# Substitutions in a minibinder against a DUF433 domain-containing protein

Our target is a DUF433 domain-containing protein.

Target sequence: MVADDRITFNPLQCGGRPCVRGMRIRVSDVLDLLAAGLSHADVVAELPDLEPADVVACLRYASALTARPEAAA

Starting binder: MSERERRIVRIIRRAANEYRRRRGEPPASDAEVARLVRAPIGLADWLLDQGISEEESIAAVTVVVTRMLERERAQ

A model of the two together, with the target as the first chain:
């Protein structure tokens, strides 16, 4: 639940930033492409090792990380 | 507009409002929402097609909208 199987962390790789399936593709790389206006298909075309499910995993990971728990209010 | 389009606009409005709430800003105006719809509309549509709930789609689109707006404000 907390971490999608597709999101990996290695303190000795990518500076410990979350990456996709042990590749050197960071979650932030995927999010930057989406924020630049690329569709999910465009992202996969740009980074051909990605799958559509990886894009979903990046979004779920990032949204869980940035969500504020209502209990903190 | 269609029911699908209304759902997409609602997702984007909620995302914009969450971004602004985190920054202590008032809710997005209708004009700002209309402008933002152009940018992430395909993402919201795609998430719904994947069977992702409206609430999860709002959270995901908020991440992308936040990044878009931060990039714009940072140049």
């Amino acid at each position: 639940m907390v971490a999608d199987d597709r999101i990996t962390f290695n303190p000795l790789q990518c500076g410990g930033r979350p990456c996709v399936r042990g590749m050197r593709i960071r979650v932030s790389d995927v999010l930057d492409l989406l924020a630049a206006g690329l569709s999910h298909a465009d992202v996969v075309a740009e980074l051909p090792d990605l799958e559509p499910a990886d894009v979903v995993a990046c979004l779920r990971y990032a949204s869980a990380l940035t969500a504020r728990p209502e209990a903190a209010a | 507009m269609s029911e699908r389009e209304r759902r997409i606009v609602r997702i984007i409005r909620r995302a914009a409002n969450e971004y602004r709430r985190r920054r202590g800003e008032p809710p997005a105006s209708d004009a700002e929402v209309a402008r933002l719809v152009r940018a992430p509309i395909g993402l919201a549509d795609w998430l719904l097609d994947q069977g992702i709930s409206e609430e999860e789609s709002i959270a995901a689109v908020t991440v992308v909208v936040t990044r878009m707006l931060e990039r714009e404000r940072a140049q």

Every structure here, and the effect of every substitution, comes from computational prediction rather than measurement.

## A60L

We begin in the binder's third helix, where Ala60 rests against the target's Leu59. Making it leucine is expected to enhance affinity. Leu60 keeps that contact and also reaches the target's Arg60, while the binder's Val63 now meets Leu59 too. The larger hydrophobic side chain probably fills space that alanine leaves empty. This design becomes our baseline.

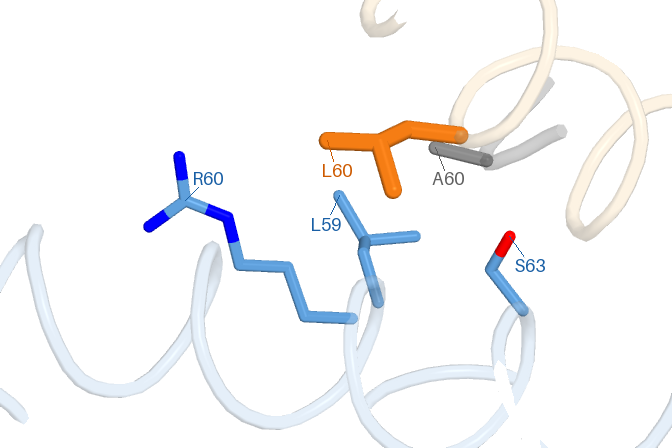
A60L, with the old side chain in gray, the new one in orange, and the target's Leu59, Arg60 and Ser63 in blue. In every panel, a dashed line is a polar contact in that particular model; only those that persist from model to model count as bonds in the text.

## V63I, R67Q and R71F

Along the same helix, Val63 sits among the target's Leu31, Leu59, Ala62 and Ser63. The binder's Arg67 lies against target Leu31 and Ala35 and forms a salt bridge with Asp32, and its Arg71 touches target Ala36. With V63I, R67Q and R71F, the modelled interaction gets much weaker.

Ile63 keeps the same partners, Gln67 trades the salt bridge for a hydrogen bond, and Phe71 has no lasting contact. Losing the charge pair is a plausible cause, though we cannot separate the three effects. The baseline stays.

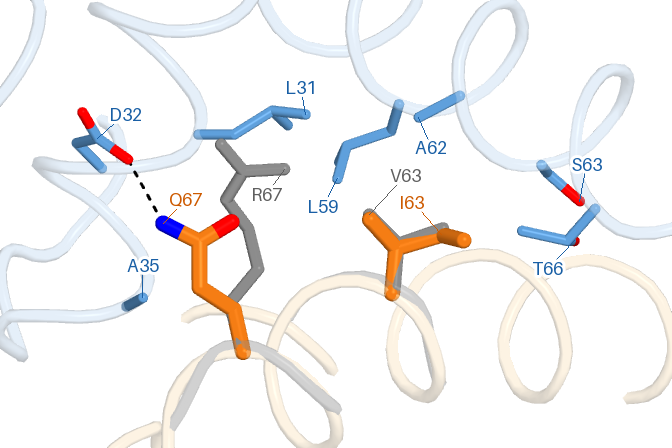
V63I and R67Q beside target residues including Leu31, Asp32, Ala35 and Ala62.

## A59Y, V63M and M68Q

Here Val63 becomes methionine, together with A59Y and M68Q in the same helix. Ala59 only grazes the target's Ser63, and Met68 leans on the target's Ala35. The combination is expected to reduce affinity, so we leave it behind.

Tyr59 settles against Ser63, Gln68 still meets Ala35, and contacts appear elsewhere, but Met63 loses the target's Leu31. A compact, branched side chain may fit that spot better. Notice that added contacts need not mean a better design.

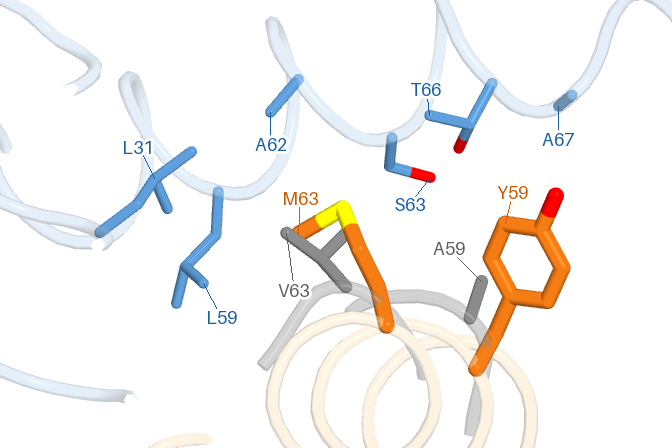
V63M and A59Y near the target's Leu31, Leu59, Ala62 and Ser63.

## R4K, P26G and I41G

Now take three binder residues with no persistent target contact: Arg4 in the first helix, Pro26 in a loop and Ile41 in the second helix. When they become lysine, glycine and glycine, the modelled interaction gets stronger, and all three enter the baseline.

Only Gly41 approaches the target, brushing Gly37, Leu38 and Ser39. Removing bulk might let the helix sit closer to that stretch, but such faint contacts do not really explain the gain.

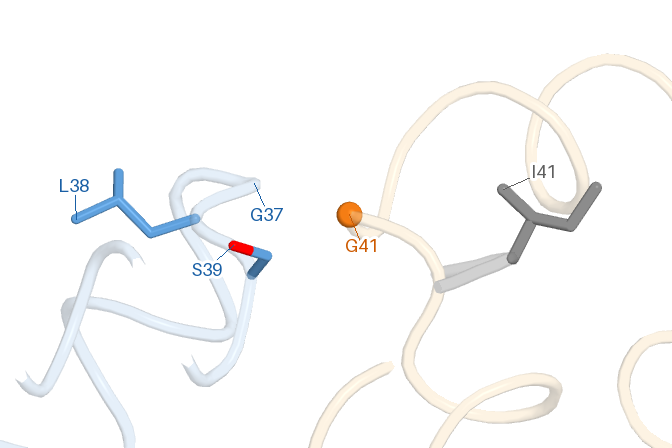
I41G near the target's Gly37, Leu38 and Ser39, with the old binder laid onto the new pose.

## A39I and E56K

Ala39, in the binder's second helix, skims the target's Gly37, while Glu56, in the third, forms a salt bridge with the target's Arg60. Introducing A39I and E56K is expected to reduce affinity.

Ile39 makes fuller contact with Gly37, but Lys56 has no regular partner. A positive charge near Arg60 may be unfavorable, or isoleucine may crowd the target's loop. We keep neither.

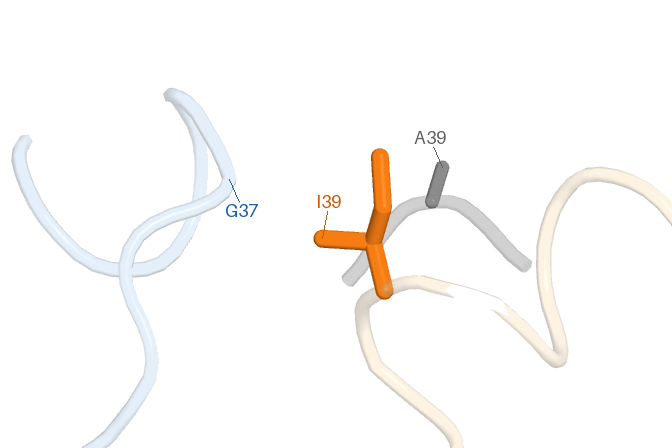
A39I next to the target's Gly37.

## P40Q and G42T

In the binder's second helix, Pro40 lightly touches the target's Gly37 and Leu38, and Gly42 has no consistent contact. P40Q and G42T together strengthen the modelled interaction, giving us a new baseline.

Gln40 forms a hydrogen bond to the backbone of target Leu34, and Thr42 just reaches target Ser39. That bond may help, as may replacing proline and glycine, both often awkward in helices. Neither substitution can take the credit alone.

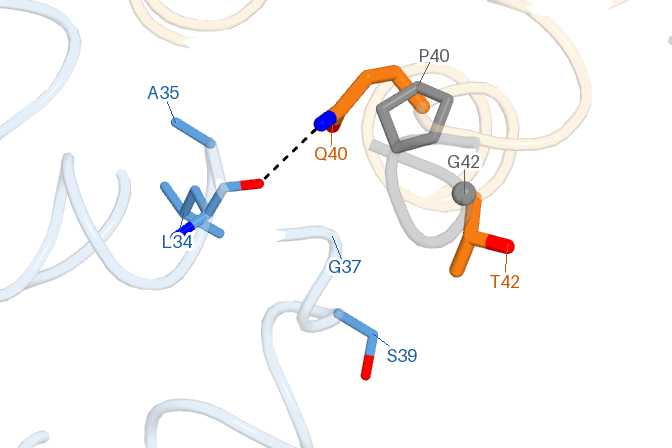
P40Q and G42T with the target's Leu34, Ala35, Gly37 and Ser39.

## A59R and R73A

Back in the third helix, Ala59 grazes the target's Ser63, and Arg73 has no lasting contact. With A59R and R73A, predicted affinity is about the same. Arg59 also just grazes Ser63, and Ala73 stays out of the interface, so both positions seem peripheral. The baseline holds.

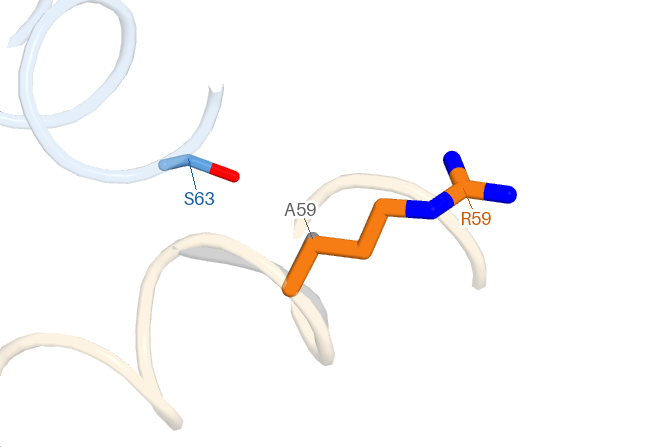
A59R beside the target's Ser63.

## W46L, L47V and M68F

Trp46, in the binder's second helix, lies against the target's His40, Pro52, Val55 and Val56, and hydrogen-bonds to His40. Its neighbor Leu47 brushes target Leu59, and Met68 rests on target Ala35. The design with W46L, L47V and M68F is expected to reduce affinity sharply, and we set it aside.

Leu46 reaches only His40 and Val55, while Val47 and Phe68 make glancing contacts. The binder's Gln50 picks up target Val56. Leucine is probably too small to cover this largely hydrophobic patch, though the other substitutions may contribute.

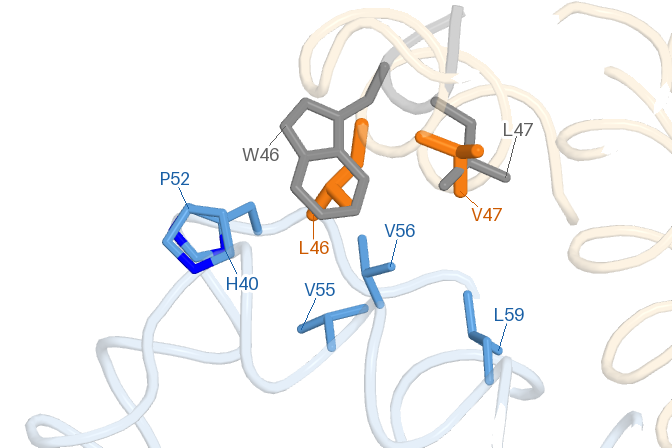
W46L and L47V with the target's His40, Pro52, Val55, Val56 and Leu59.

## L60W

The binder's Leu60 touches the target's Leu59 and Arg60. What happens with tryptophan? The modelled interaction hardly changes, so leucine stays.

Trp60 additionally reaches target Val56 and Ser63. However, the binder's Ile52 loses Val56, its Glu56 loses the salt bridge, and its Val63 loses target Leu31. The gains and losses appear to cancel.

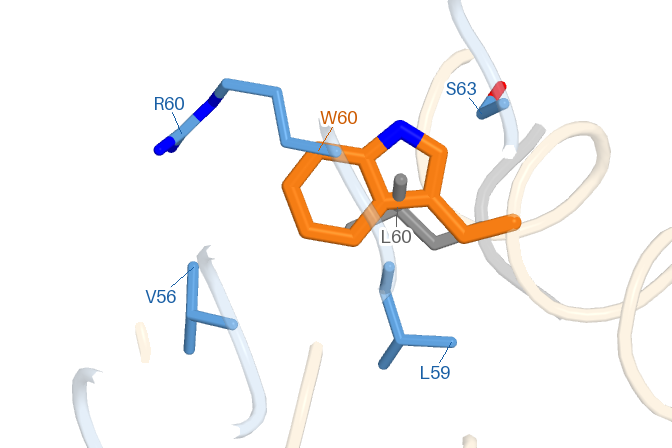
L60W among the target's Val56, Leu59, Arg60 and Ser63.

## Q40T, T42H and E56Y

In the baseline, Gln40 bonds to the backbone of target Leu34, Thr42 skims target Ser39, and Glu56 pairs with target Arg60. Changing them to threonine, histidine and tyrosine leaves expected affinity roughly level.

Thr40 loses its bond, but His42 makes one to the backbone of target Gly37 and presses against Ser39. Tyr56 lies along Arg60, and the binder's Ile52 leaves target Val56. One set of contacts may simply replace another. We keep the baseline.

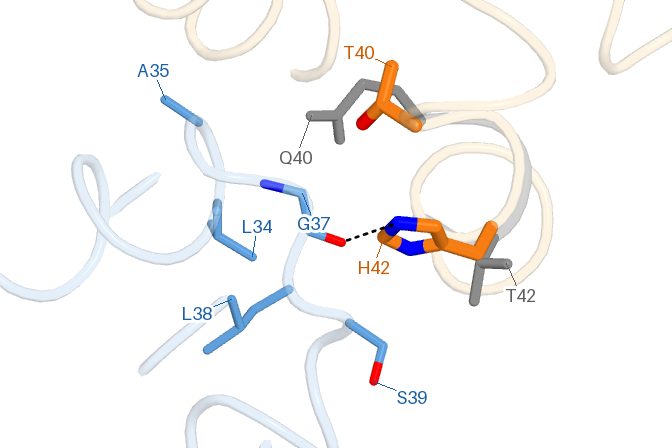
T42H and Q40T near the target's Leu34, Gly37 and Ser39.

## W46N and E56Y

This design changes the binder's Trp46, which spans the target's His40, Pro52, Val55 and Val56, to asparagine, and its salt-bridging Glu56 to tyrosine. The modelled interaction becomes far weaker, and neither is retained.

Asn46 still hydrogen-bonds to His40 but loses the rest of the patch, while Tyr56 rests on target Arg60. New contacts from the binder's Thr42 and Val64 do not compensate. Since E56Y is tolerated in the previous design, lost hydrophobic coverage is the likelier cause.

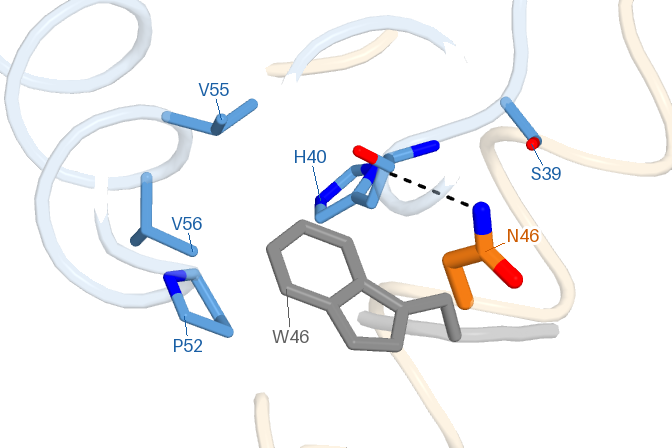
W46N facing the target's His40, Pro52, Val55 and Val56.

## W46Q, E56Y and M68I

Now glutamine replaces Trp46 on that patch, tyrosine again replaces Glu56 opposite target Arg60, and isoleucine replaces Met68 on target Ala35. We expect a large drop in affinity, so the baseline stands.

Gln46 hydrogen-bonds to both the side chain and backbone of target His40, which the binder's Leu43 and Leu47 also reach. Tyr56 and Ile68 still touch their partners. But position 46 no longer meets target Pro52, Val55 or Val56, suggesting that polar bonds cannot replace the ring's broad surface.

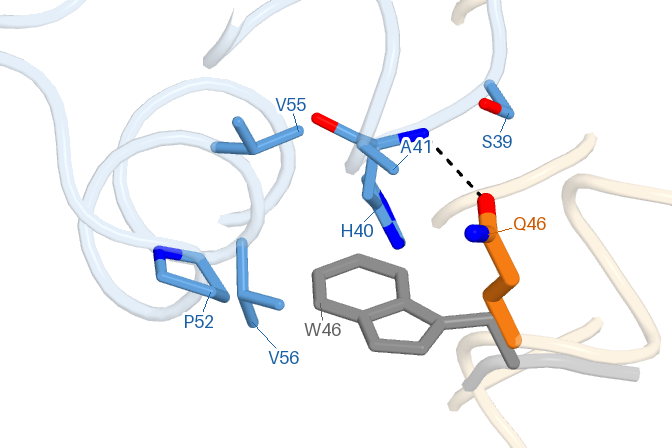
W46Q with target residues including His40, Pro52, Val55 and Val56.

## E56Q

On its own, E56Q removes the charge from the binder's Glu56, the salt-bridge partner of target Arg60. Predicted affinity is essentially unchanged. Gln56 has no stable target contact, so this salt bridge seems to contribute little. The baseline keeps glutamate.

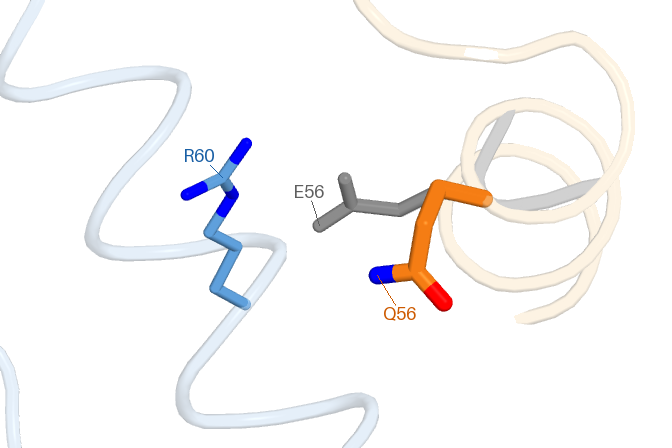
E56Q opposite the target's Arg60.

## I52M, L60H and R67K

The binder's loop residue Ile52 touches target Val56, and its Leu60 meets target Leu59 and Arg60. Its Arg67 lies across target Leu31, Asp32 and Ala35, pairing with the aspartate. Under I52M, L60H and R67K, the modelled interaction weakens greatly, and we discard them.

Met52 only brushes Val56 and Arg60. His60 keeps its neighbors and adds a hydrogen bond to target Ser63, and Lys67 preserves arginine's contacts, salt bridge included. Looser packing at 52 or a more polar residue at 60 could be responsible, but the contacts hardly explain so large a loss.

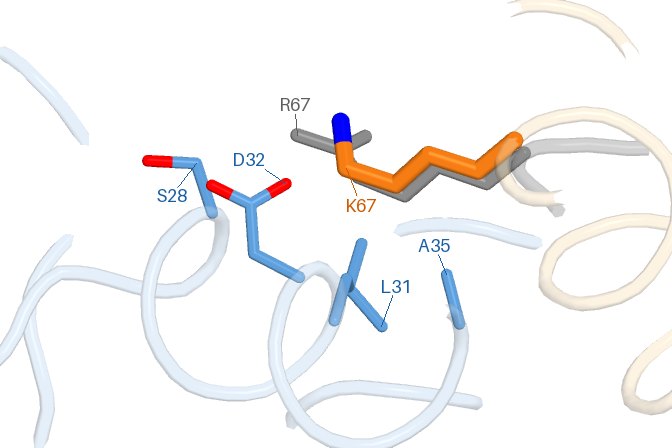
R67K beside the target's Ser28, Leu31, Asp32 and Ala35.

## G26P and T42S

Next, the binder's Gly26, which has no regular target contact, returns to proline, and Thr42, which skims target Ser39, becomes serine. The modelled interaction holds steady, as does our baseline.

Pro26 stays off the target and Ser42 keeps the light touch. Neither glycine at 26 nor threonine's methyl group appears necessary.

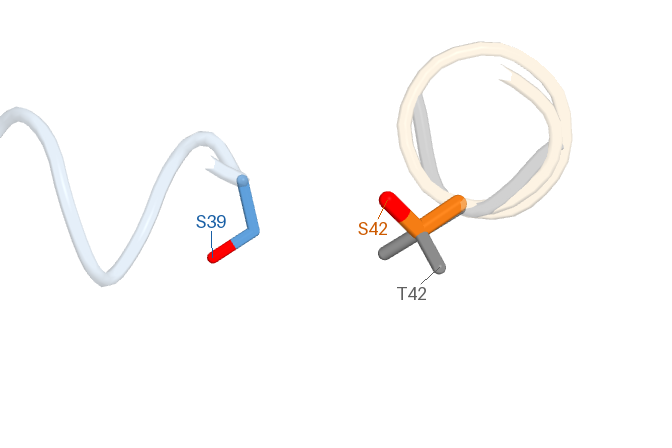
T42S next to the target's Ser39.

## R73A

Arg73, near the end of the binder's third helix, has no persistent partner on the target. Changing it alone to alanine is expected to have little effect on affinity. Ala73 has no partner either, which fits a position outside the interface. We do not carry it forward.

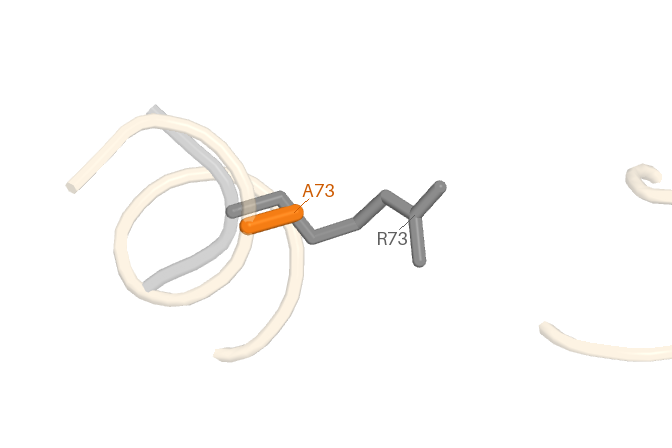
R73A, with no target residue close enough to be drawn.

## W46A and A59H

Here alanine replaces Trp46, which covers the patch around target His40, and histidine replaces Ala59, which grazes target Ser63. Predicted affinity falls steeply, and the baseline is kept.

Ala46 touches only His40, while His59 still just grazes Ser63. Losing the large ring is the most likely explanation.

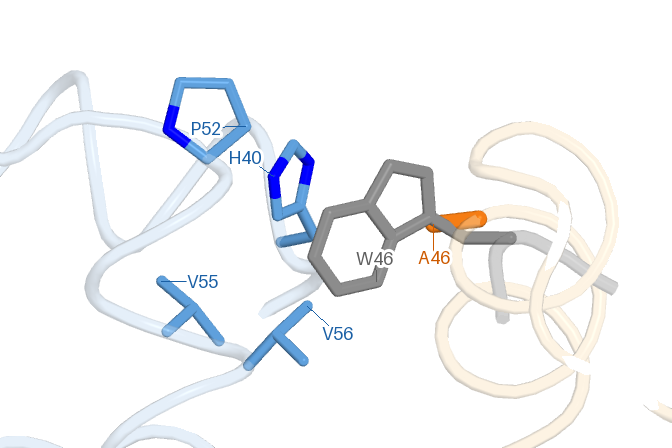
W46A facing the target's His40, Pro52, Val55 and Val56.

## P27E and W46F

Pro27 sits in a binder loop without lasting target contact, while Trp46 both covers its patch and hydrogen-bonds to target His40. With P27E and W46F, the modelled interaction is about as strong as before, so the baseline remains.

Glu27 stays clear of the target. Phe46 lacks the hydrogen bond yet still meets the target's His40, Pro52, Val55 and Val56. Compare asparagine and glutamine, which keep the bond and lose the coverage: the aromatic surface seems to be what counts.

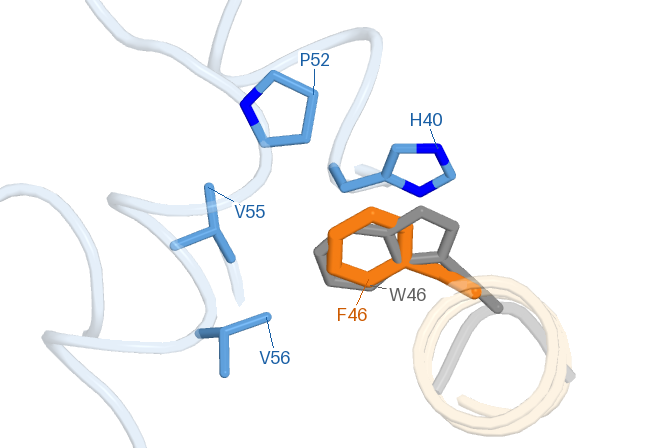
W46F against the target's His40, Pro52, Val55 and Val56.

## R22Q and A59Q

Arg22, in the binder's first helix, brushes target Thr66, and Ala59 brushes target Ser63. Turning both into glutamine makes no appreciable difference to expected affinity. Gln22 loses its faint contact and Gln59 keeps its own, suggesting that neither position contributes much. Neither is adopted.

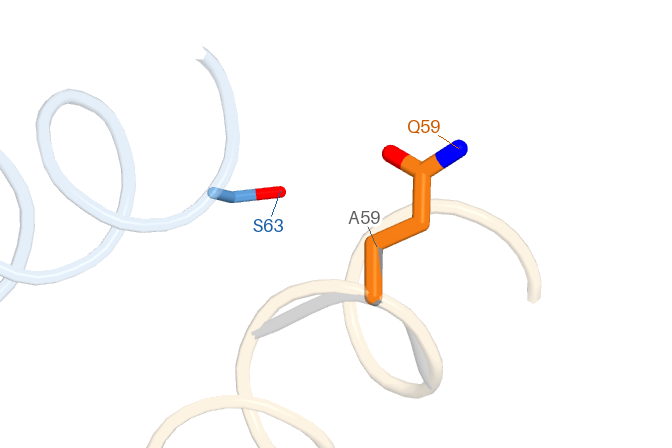
A59Q beside the target's Ser63.

## R4K, P26G, P40Q, I41G, G42T and A60L together

Our best design carries these six substitutions. Its interface is predicted with confidence, and its modelled interaction is far stronger than that of the starting binder.

Final binder: MSEKERRIVRIIRRAANEYRRRRGEGPASDAEVARLVRAQGTLADWLLDQGISEEESIALVTVVVTRMLERERAQ

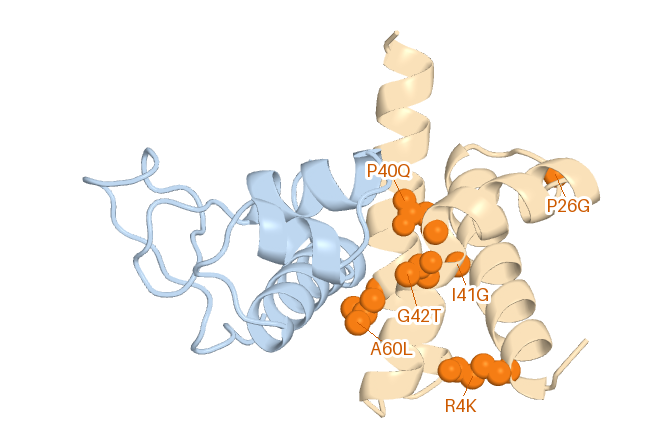
The whole final complex, with the target in pale blue, the binder in pale orange and the side chains that differ from the start as orange spheres.

So what does this target want? Most clearly, the predictions favor a large aromatic residue at binder position 46, covering the target's His40, Pro52, Val55 and Val56. Tryptophan and phenylalanine both serve. Every design with a smaller aliphatic or polar residue there fares far worse, although each carries other substitutions too.

At binder position 60, they favor a sizeable hydrophobic side chain against target Leu59 and Arg60, and leucine is enough. Around it, the best design keeps Ile52 on target Val56, Val63 on target Leu31, Ala62 and Ser63, Val64 on target Leu34, and Met68 on target Ala35, with Arg67 paired to target Asp32. Designs that alter 52, 63, 67 or 68 all lose ground, but always with several substitutions at once, so keeping these residues is the cautious choice.

At binder positions 40 to 42, the predictions lean toward a small residue at 41, flanked by a polar side chain that can hydrogen-bond to the target's backbone. Binder positions 22, 26, 27, 59 and 73 look tolerant, and the Glu56 salt bridge looks optional, though reversing that charge may be costly. Above all, the predictions argue against giving up hydrophobic coverage in exchange for hydrogen bonds.